Designing a minibinder against a Desulfobacteraceae thioesterase

The exposed face of a beta sheet poses a mixed chemical problem. On this thioesterase from a Desulfobacteraceae bacterium, aromatic and aliphatic side chains lie among asparagines, glutamines and threonines, with basic residues nearby. A binder has to cover the nonpolar patches while compensating the polar groups for the water it displaces.

The target sequence is: MLKEMSAKEPFTRLLDIKTLEVKAGYARVQAKIVKDMLNIHSITHGGALFGLVDEAFELASNSHGRVALALNMNITFFASTGEGDVLTAEAKEVFRSNRTATYQIDVTKGEENLIAKCQALVYRKRQPLPGLEEGDKT

The starting design, a helical minibinder of 75 residues, is: GEEELEQVLAEFEAAAPQLSDPDLRAGFRAHVRTNLDVMREQLEKAGDDPERRAAIIDIAVGNIRSALRTAREHL

Here is the predicted structure of the unmutated complex.
Amino acid sequence: MLKEMSAKEPFTRLLDIKTLEVKAGYARVQAKIVKDMLNIHSITHGGALFGLVDEAFELASNSHGRVALALNMNITFFASTGEGDVLTAEAKEVFRSNRTATYQIDVTKGEENLIAKCQALVYRKRQPLPGLEEGDKT
Amino acid sequence: GEEELEQVLAEFEAAAPQLSDPDLRAGFRAHVRTNLDVMREQLEKAGDDPERRAAIIDIAVGNIRSALRTAREHL
Repeated sequence: MLKEMSAKEPFTRLLDIKTLEVKAGYARVQAKIVKDMLNIHSITHGGALFGLVDEAFELASNSHGRVALALNMNITFFASTGEGDVLTAEAKEVFRSNRTATYQIDVTKGEENLIAKCQALVYRKRQPLPGLEEGDKT
Repeated sequence: GEEELEQVLAEFEAAAPQLSDPDLRAGFRAHVRTNLDVMREQLEKAGDDPERRAAIIDIAVGNIRSALRTAREHL
């Protein structure tokens, strides 16, 4: 369901993001860097990297069936990438309560090359996502 | 640096109890802890490089200040 919703999202299609896995509190997505994603120095634009992070984060934070809205996100860029690079963003839930949750999102090139890290705090609304009915109804 | 880190953490701990919603308090505390965990991991990788260590700490300070500003908007 979330994987299918992500595939229809115009932003996901703009960046050609592929969803590799979505499960409770977790998501992994991937994109290949193309020329339209480069900055004026011909390296991957920070906005494209953050777009990939945000997609993984959106899938993981909404995976419990409730609307999740970001309160604070912090991103650190460790290495540059360029055209042709295949980047993977992996979002993992670190903490969840009734009204909040926290996520660690890592962007890697290959298995060991860390590109960026993002820490995110969300507010969890009581409203369910359309078409999802999970156990957090109260 | 380390002095600024101690200061921002003290400011956060003073502000956090003022959040009336215990779920918000727990969420902000977890968020700050996650940022500190990343800082510690990166410091281990930096070894004895003082310029890199100072930069890593300054990033954590900035991130925790951002979290603190967000928390204060919910008081």

Structures and outcomes here are computed rather than measured, so every verdict on binding is a prediction from a modelled interface. The binder meets the sheet with its second and third helices. Each candidate is made from, and compared with, the working design, meaning the best so far, which is initially the starting sequence.

The first candidate carries Asn63Asp in helix 3, where the binder's asparagine rests against the target's Asn74. It ranks lower. The model cannot place this variant on the target reliably, so there are no new contacts to read. Aspartate keeps the shape of asparagine but loses its hydrogen bond donor and adds a negative charge, which may be costly to bury against a neutral amide.

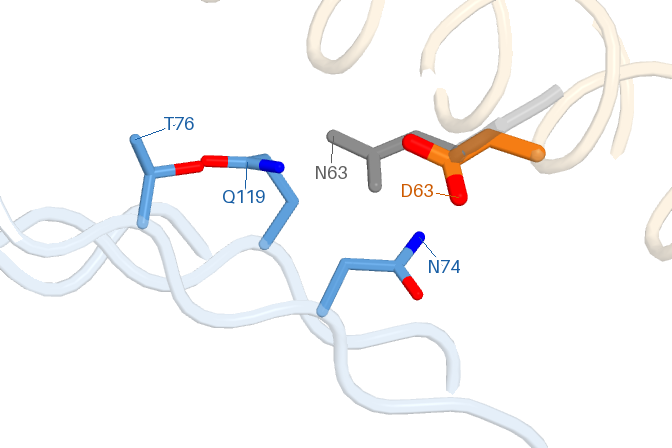
Asn63Asp is shown near target Asn74, Thr76 and Gln119, with the old side chain in gray, the new one in orange and target residues in blue. Throughout, dashed lines are the polar contacts of just the one model drawn; only those that persist from model to model count as bonds in the text.

Ala26Trp enlarges a helix 2 residue whose methyl group lies against the target's Phe95. Computed binding is about the same, and alanine stays. The tryptophan only grazes target Phe95, Ser97 and Thr100, which suggests that there is room for a large ring here but no snug site to reward it.

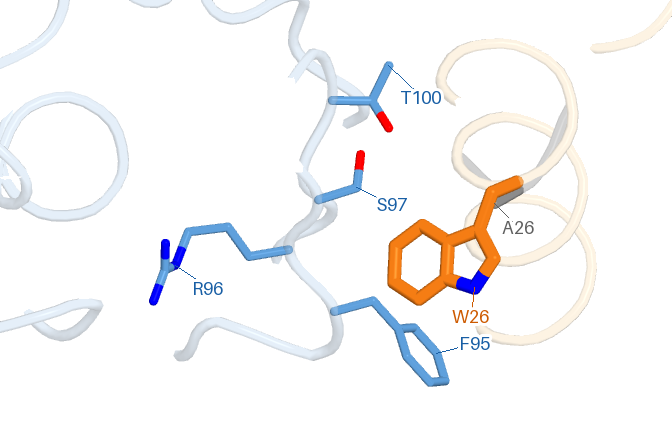
Ala26Trp is shown with target Phe95, Arg96, Ser97 and Thr100.

His31Asn alters a helix 2 residue that hydrogen bonds to the target's Asn72 and Asn74 and fits against Asn72, Gln119, Ala120 and Leu121. Predicted affinity decreases. No dependable bound arrangement emerges. Asparagine can both donate and accept hydrogen bonds, but it is probably too small to reproduce the reach and packing of the ring.

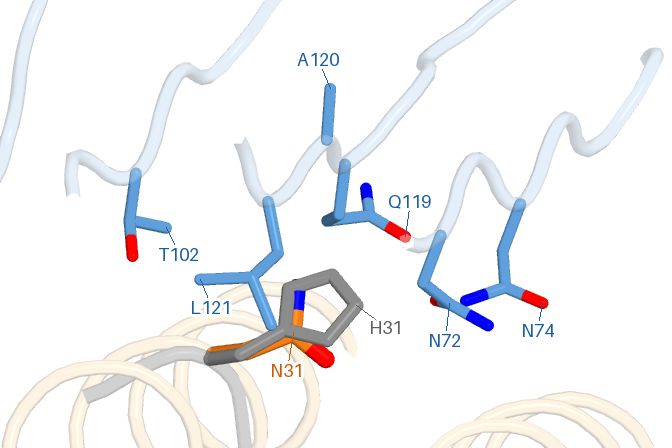
His31Asn is shown among target Asn72, Asn74, Gln119, Ala120 and Leu121.

His31Phe puts a different ring in the same place, where histidine spans the target's asparagines and the strand bearing Leu121. The predicted effect is negative, and the binder's placement is again uncertain. Phenylalanine offers a flat surface without polar atoms, so it would likely cover the target's amides while leaving them unpartnered.

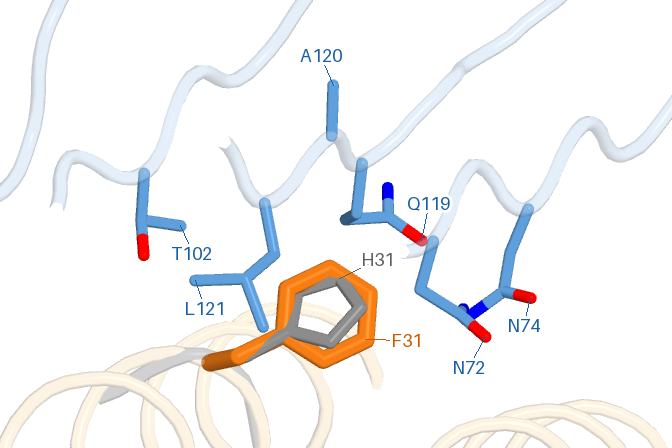
His31Phe is shown among target Asn72, Asn74, Gln119, Ala120 and Leu121.

Further along helix 2, Val38Ala trims a side chain that contacts the target's Lys117 and Gln119. The candidate ranks about level with the working design and is not carried forward. Alanine makes only glancing contact with target Gln104, Lys117 and Gln119, so the closer packing of valine appears to contribute little.

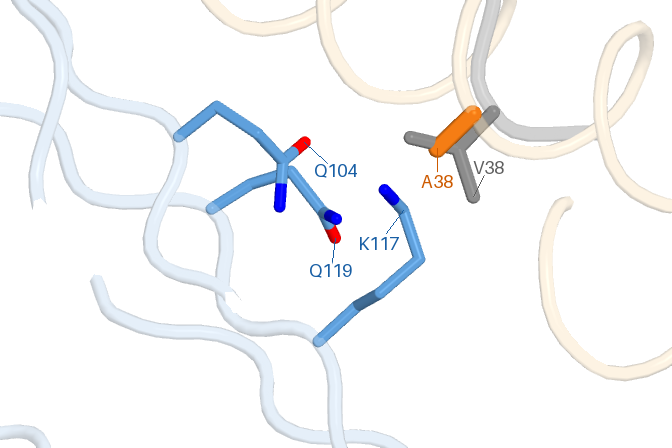
Val38Ala is shown with target Gln104, Lys117 and Gln119.

Ile64Val shortens a helix 3 residue that has no persistent contact with the target. Computed binding goes down, and the model finds no trustworthy complex. Interface contacts do not explain this result. The isoleucine may help hold the binder's own helices in position.

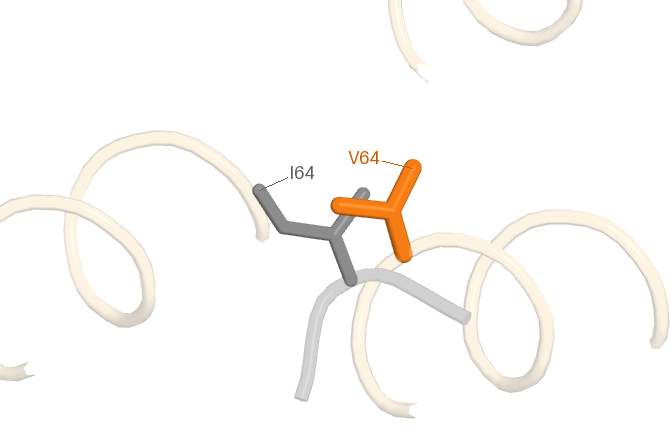
Ile64Val is shown on the binder, with no target residue close enough to be drawn.

His31Arg brings a long, charged side chain to the position where histidine bonds to target Asn72 and Asn74 and covers Gln119, Ala120 and Leu121. This candidate ranks worse. Its bound geometry is unresolved. Since a small amide, a nonpolar ring and a flexible cation all fall short, the site seems to favor the combination of compact ring and polar nitrogens found in histidine.

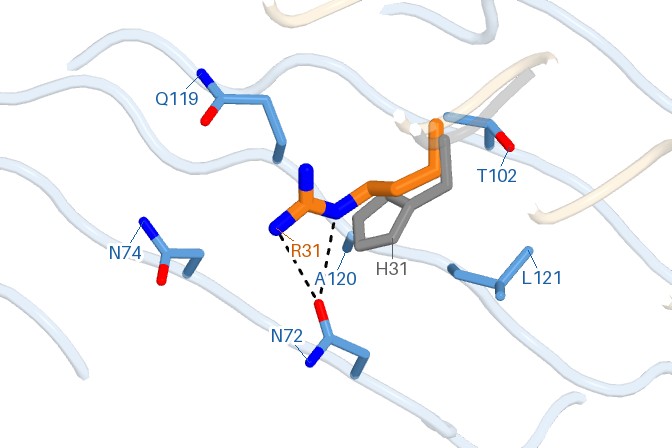
His31Arg is shown among target Asn72, Asn74, Gln119, Ala120 and Leu121.

In a binder loop, Asp21Glu lengthens an acidic residue that just brushes the target's Arg99. Predicted affinity decreases, with no reliable placement of the variant. So slight a contact hardly accounts for the loss, especially as the charge is conserved. Aspartate often stabilizes turns and the starts of helices, and glutamate may serve that role less well.

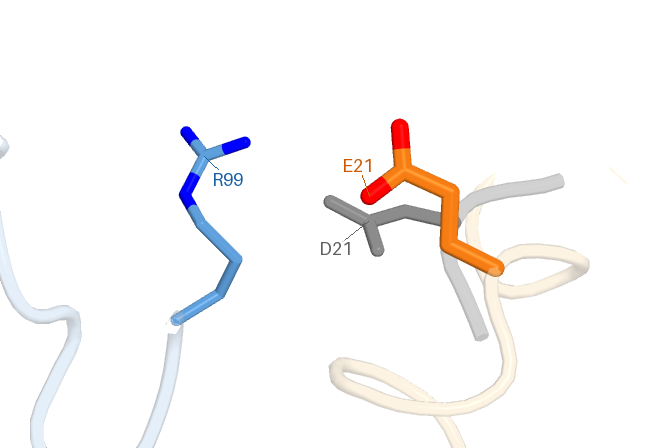
Asp21Glu is shown with target Arg99.

Val38Asn places an amide where the binder's valine leans on target Lys117 and Gln119. The predicted effect is neutral, so valine is retained. Asparagine keeps the contact with Lys117 and forms a hydrogen bond to target Gln104. That bond may only repay the cost of stripping water from the amide, and the result agrees with the tolerance seen for alanine.

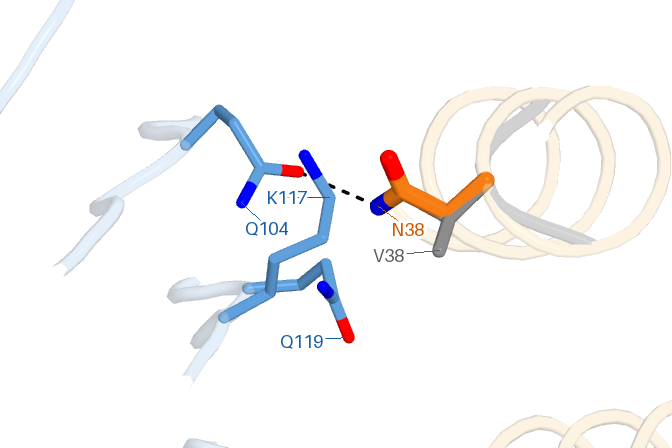
Val38Asn is shown with target Gln104, Lys117 and Gln119.

Ser66Asn changes a helix 3 residue that hydrogen bonds to the target's Asn72. The candidate ranks lower, and the model does not settle on a bound position for it. Asparagine could bond to the same partner in principle, but the helix may pass too close to the sheet here to accommodate the larger group.

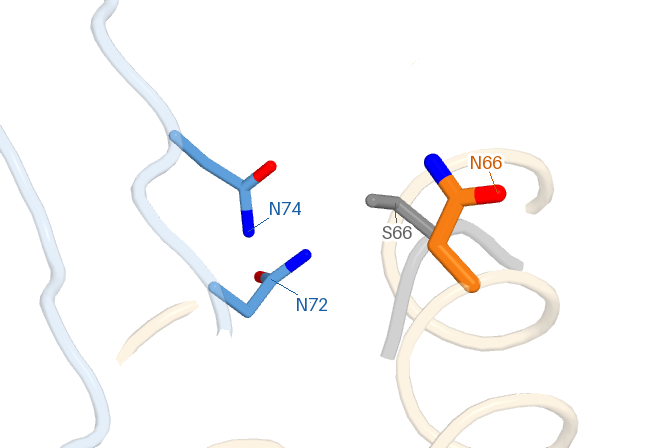
Ser66Asn is shown with target Asn72 and Asn74.

Glu41Gln neutralizes the helix 2 residue that forms a salt bridge with the target's Lys117. Computed binding goes down. The modelled complex is too uncertain to show what glutamine touches. Because the two side chains are nearly the same size, the lost charge attraction is the most likely cause. The working design is still the starting sequence.

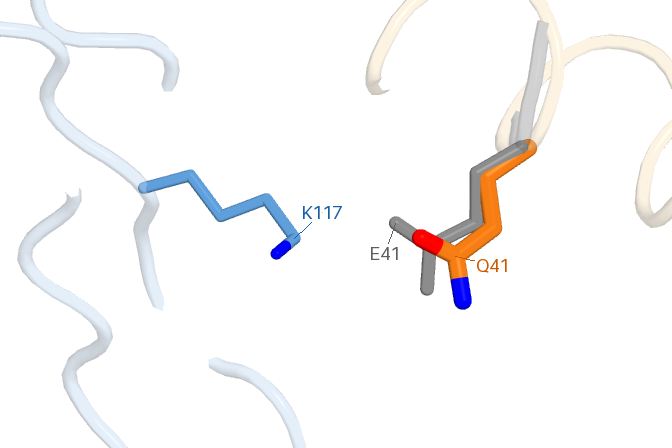
Glu41Gln is shown with target Lys117, the variant being overlaid on the pose of the earlier design.

Ile59Lys exchanges a branched, nonpolar residue of helix 3, in contact with the target's Thr76, for a long basic one. Predicted affinity increases greatly, and this candidate becomes the working design. Lysine still lies against Thr76 and adds a hydrogen bond to the backbone of target Ile75. Elsewhere, binder Asp23 gains contact with target Ser97, while binder His31 loses its bond to target Asn74. The gain plausibly arises because the carbon chain of lysine preserves the packing while its amino group reaches a backbone carbonyl, to which an isoleucine side chain cannot bond.

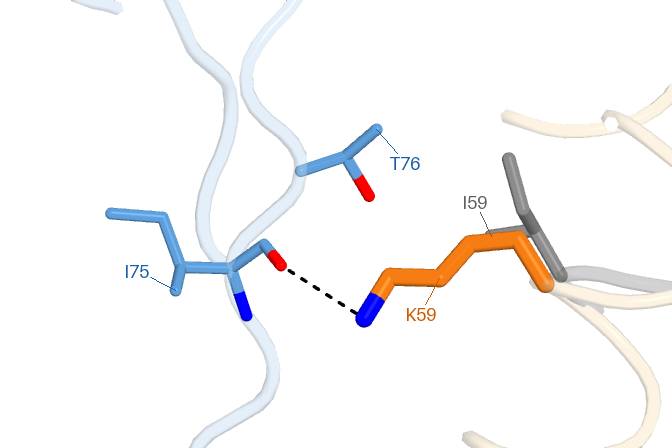
Ile59Lys is shown with target Ile75 and Thr76.

With Lys59 in place, Gln42Tyr changes a helix 2 residue that sits against Phe78 in a target loop. The candidate ranks worse. Tyrosine contacts both Phe78 and target Lys117, while binder Asp23, far along the same helix, loses touch with target Ser97. Pairing aromatic rings is often favorable, but here the added bulk may shift how the helix lies on the sheet.

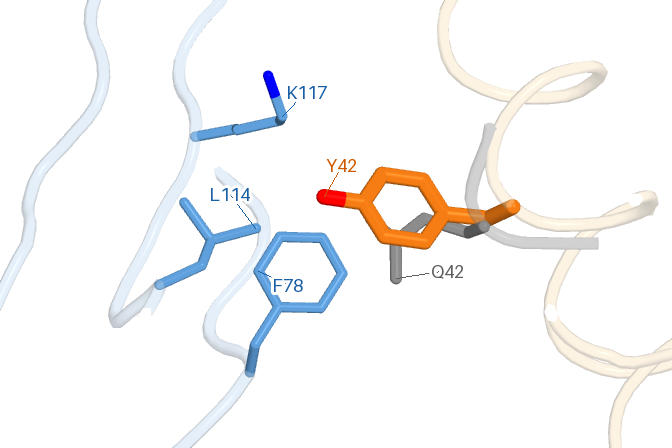
Gln42Tyr is shown with target Phe78, Leu114 and Lys117.

Asn63Thr puts a shorter, branched side chain where the binder's asparagine meets target Asn74. The predicted effect is strongly negative. Threonine scarcely reaches Asn74, and contacts change across the interface. Binder Thr34 moves from target Gln119 to Val94, binder Asn35 gains a hydrogen bond to target Asn74, and binder Gln42 picks up target Thr76. Meanwhile, binder Lys59 loses its packing with Thr76, and binder Asp23 loses its bond to the backbone of target Arg99. Such scattered changes suggest that Asn63 helps seat the whole binder.

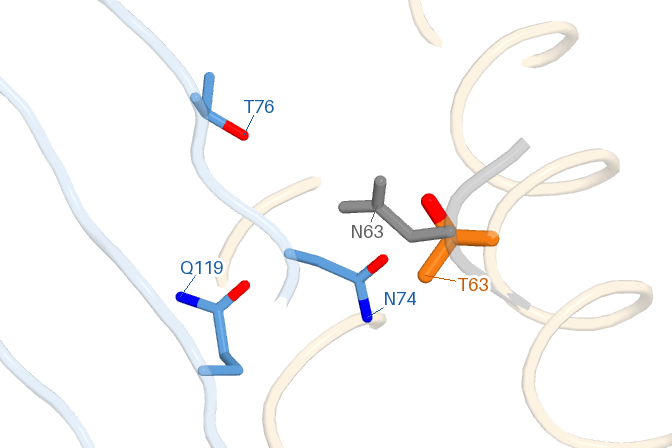
Asn63Thr is shown with target Asn74, Thr76 and Gln119.

Asn63Phe sets a large nonpolar ring at that same contact with target Asn74. Computed binding goes down sharply, and no credible bound arrangement is found. The ring may crowd this polar patch. Taken with aspartate and threonine, it points to a preference for a neutral amide of about the size of asparagine.

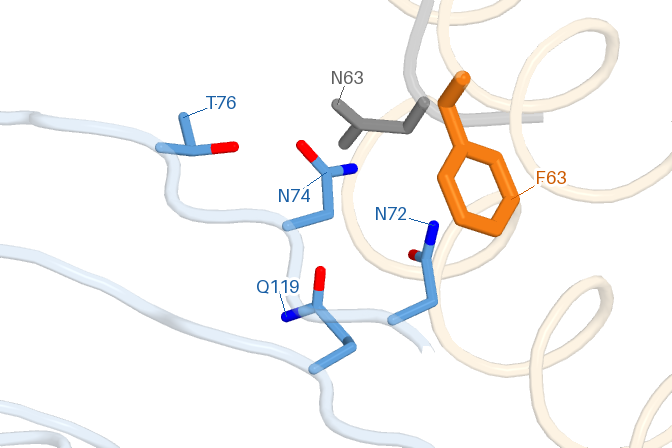
Asn63Phe is shown with target Asn72, Asn74, Thr76 and Gln119.

Ala26Ser adds a hydroxyl to the binder methyl group that faces target Phe95. Predicted affinity is essentially unchanged, and the working design keeps alanine. Serine maintains the Phe95 contact, although a salt bridge that the working design makes between binder Asp21 and target Arg99 disappears. As with tryptophan, position 26 appears permissive, and that salt bridge seems not to be decisive.

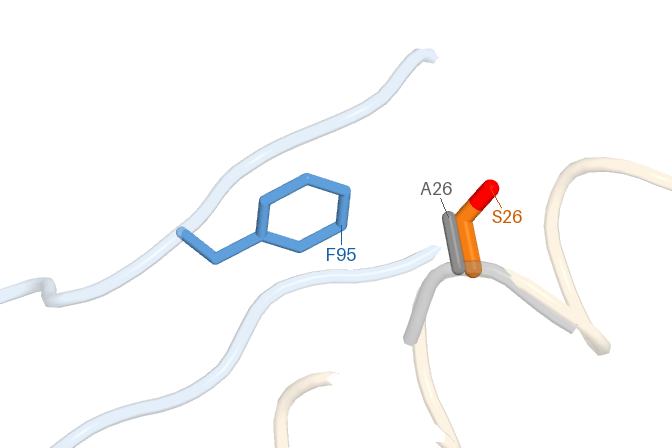
Ala26Ser is shown with target Phe95.

Thr34Gln lengthens a polar residue in the middle of helix 2 that rests on the target's Gln119. The candidate ranks far higher, and the replacement is kept. Glutamine retains that contact, reaches target Val94, and hydrogen bonds to target Thr102, Gln104 and the backbone of Tyr103. Nearby, binder His31 recovers its bond to target Asn74 and binder Asn35 gains one to Gln119, while binder Asp23 gives up its contact with target Ser97. The longer side chain probably spans a gap that threonine cannot, bringing a donor and an acceptor to polar groups arranged to receive them.

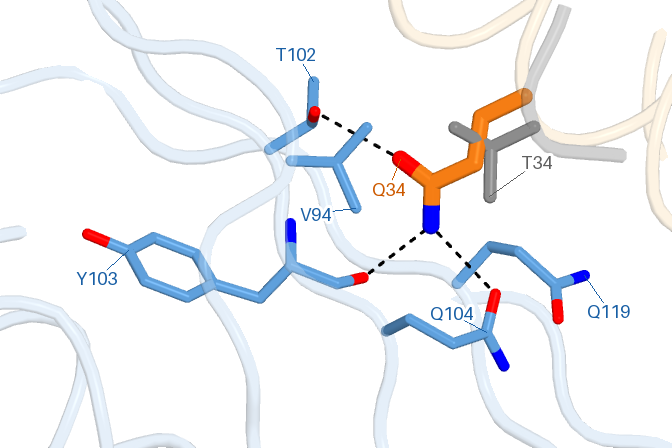
Thr34Gln is shown with target Val94, Thr102, Tyr103, Gln104 and Gln119.

The best design overall carries Ile59Lys and Thr34Gln. It ranks far better than the start, and its interface is predicted with confidence.

Its sequence is: GEEELEQVLAEFEAAAPQLSDPDLRAGFRAHVRQNLDVMREQLEKAGDDPERRAAIIDKAVGNIRSALRTAREHL

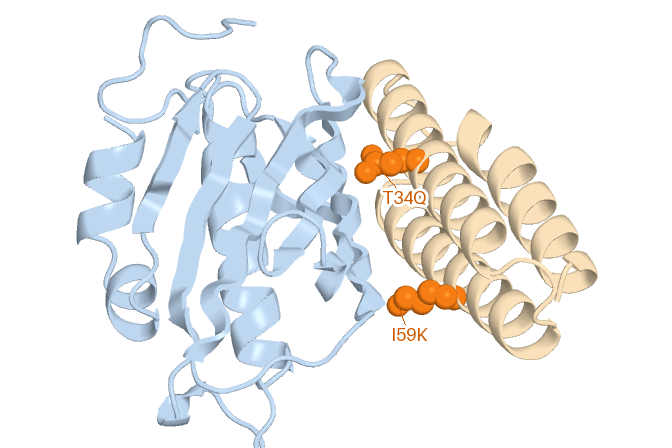
The whole final complex is shown with the target in pale blue, the binder in pale orange and the side chains that differ from the start as orange spheres.

The predictions favor a binder whose polar side chains are long enough to reach the sheet, including its backbone, while keeping their packing. Glutamine at binder position 34 does this around target Thr102, Tyr103 and Gln104, and lysine at 59 does it at target Ile75 and Thr76. Around the target's Asn72 and Asn74, the preferred binder residues are histidine at 31, a neutral amide at 63 and a small hydroxyl at 66. A negative charge at 41 suits target Lys117. Binder Leu24, Phe28 and Ala30 cover target Tyr123, Leu71, Leu121 and Phe95 in the model, although no replacement tests their importance.

Binder positions 26 and 38 accept the replacements tried without benefit, even when a new hydrogen bond forms. The predictions disfavor exchanging His31, putting an acidic, branched or aromatic residue at 63, enlarging Ser66, neutralizing Glu41 and placing tyrosine at 42. They also favor keeping binder Asp21 and Ile64, where even conservative changes lower computed binding despite little or no contact with the target in the starting design.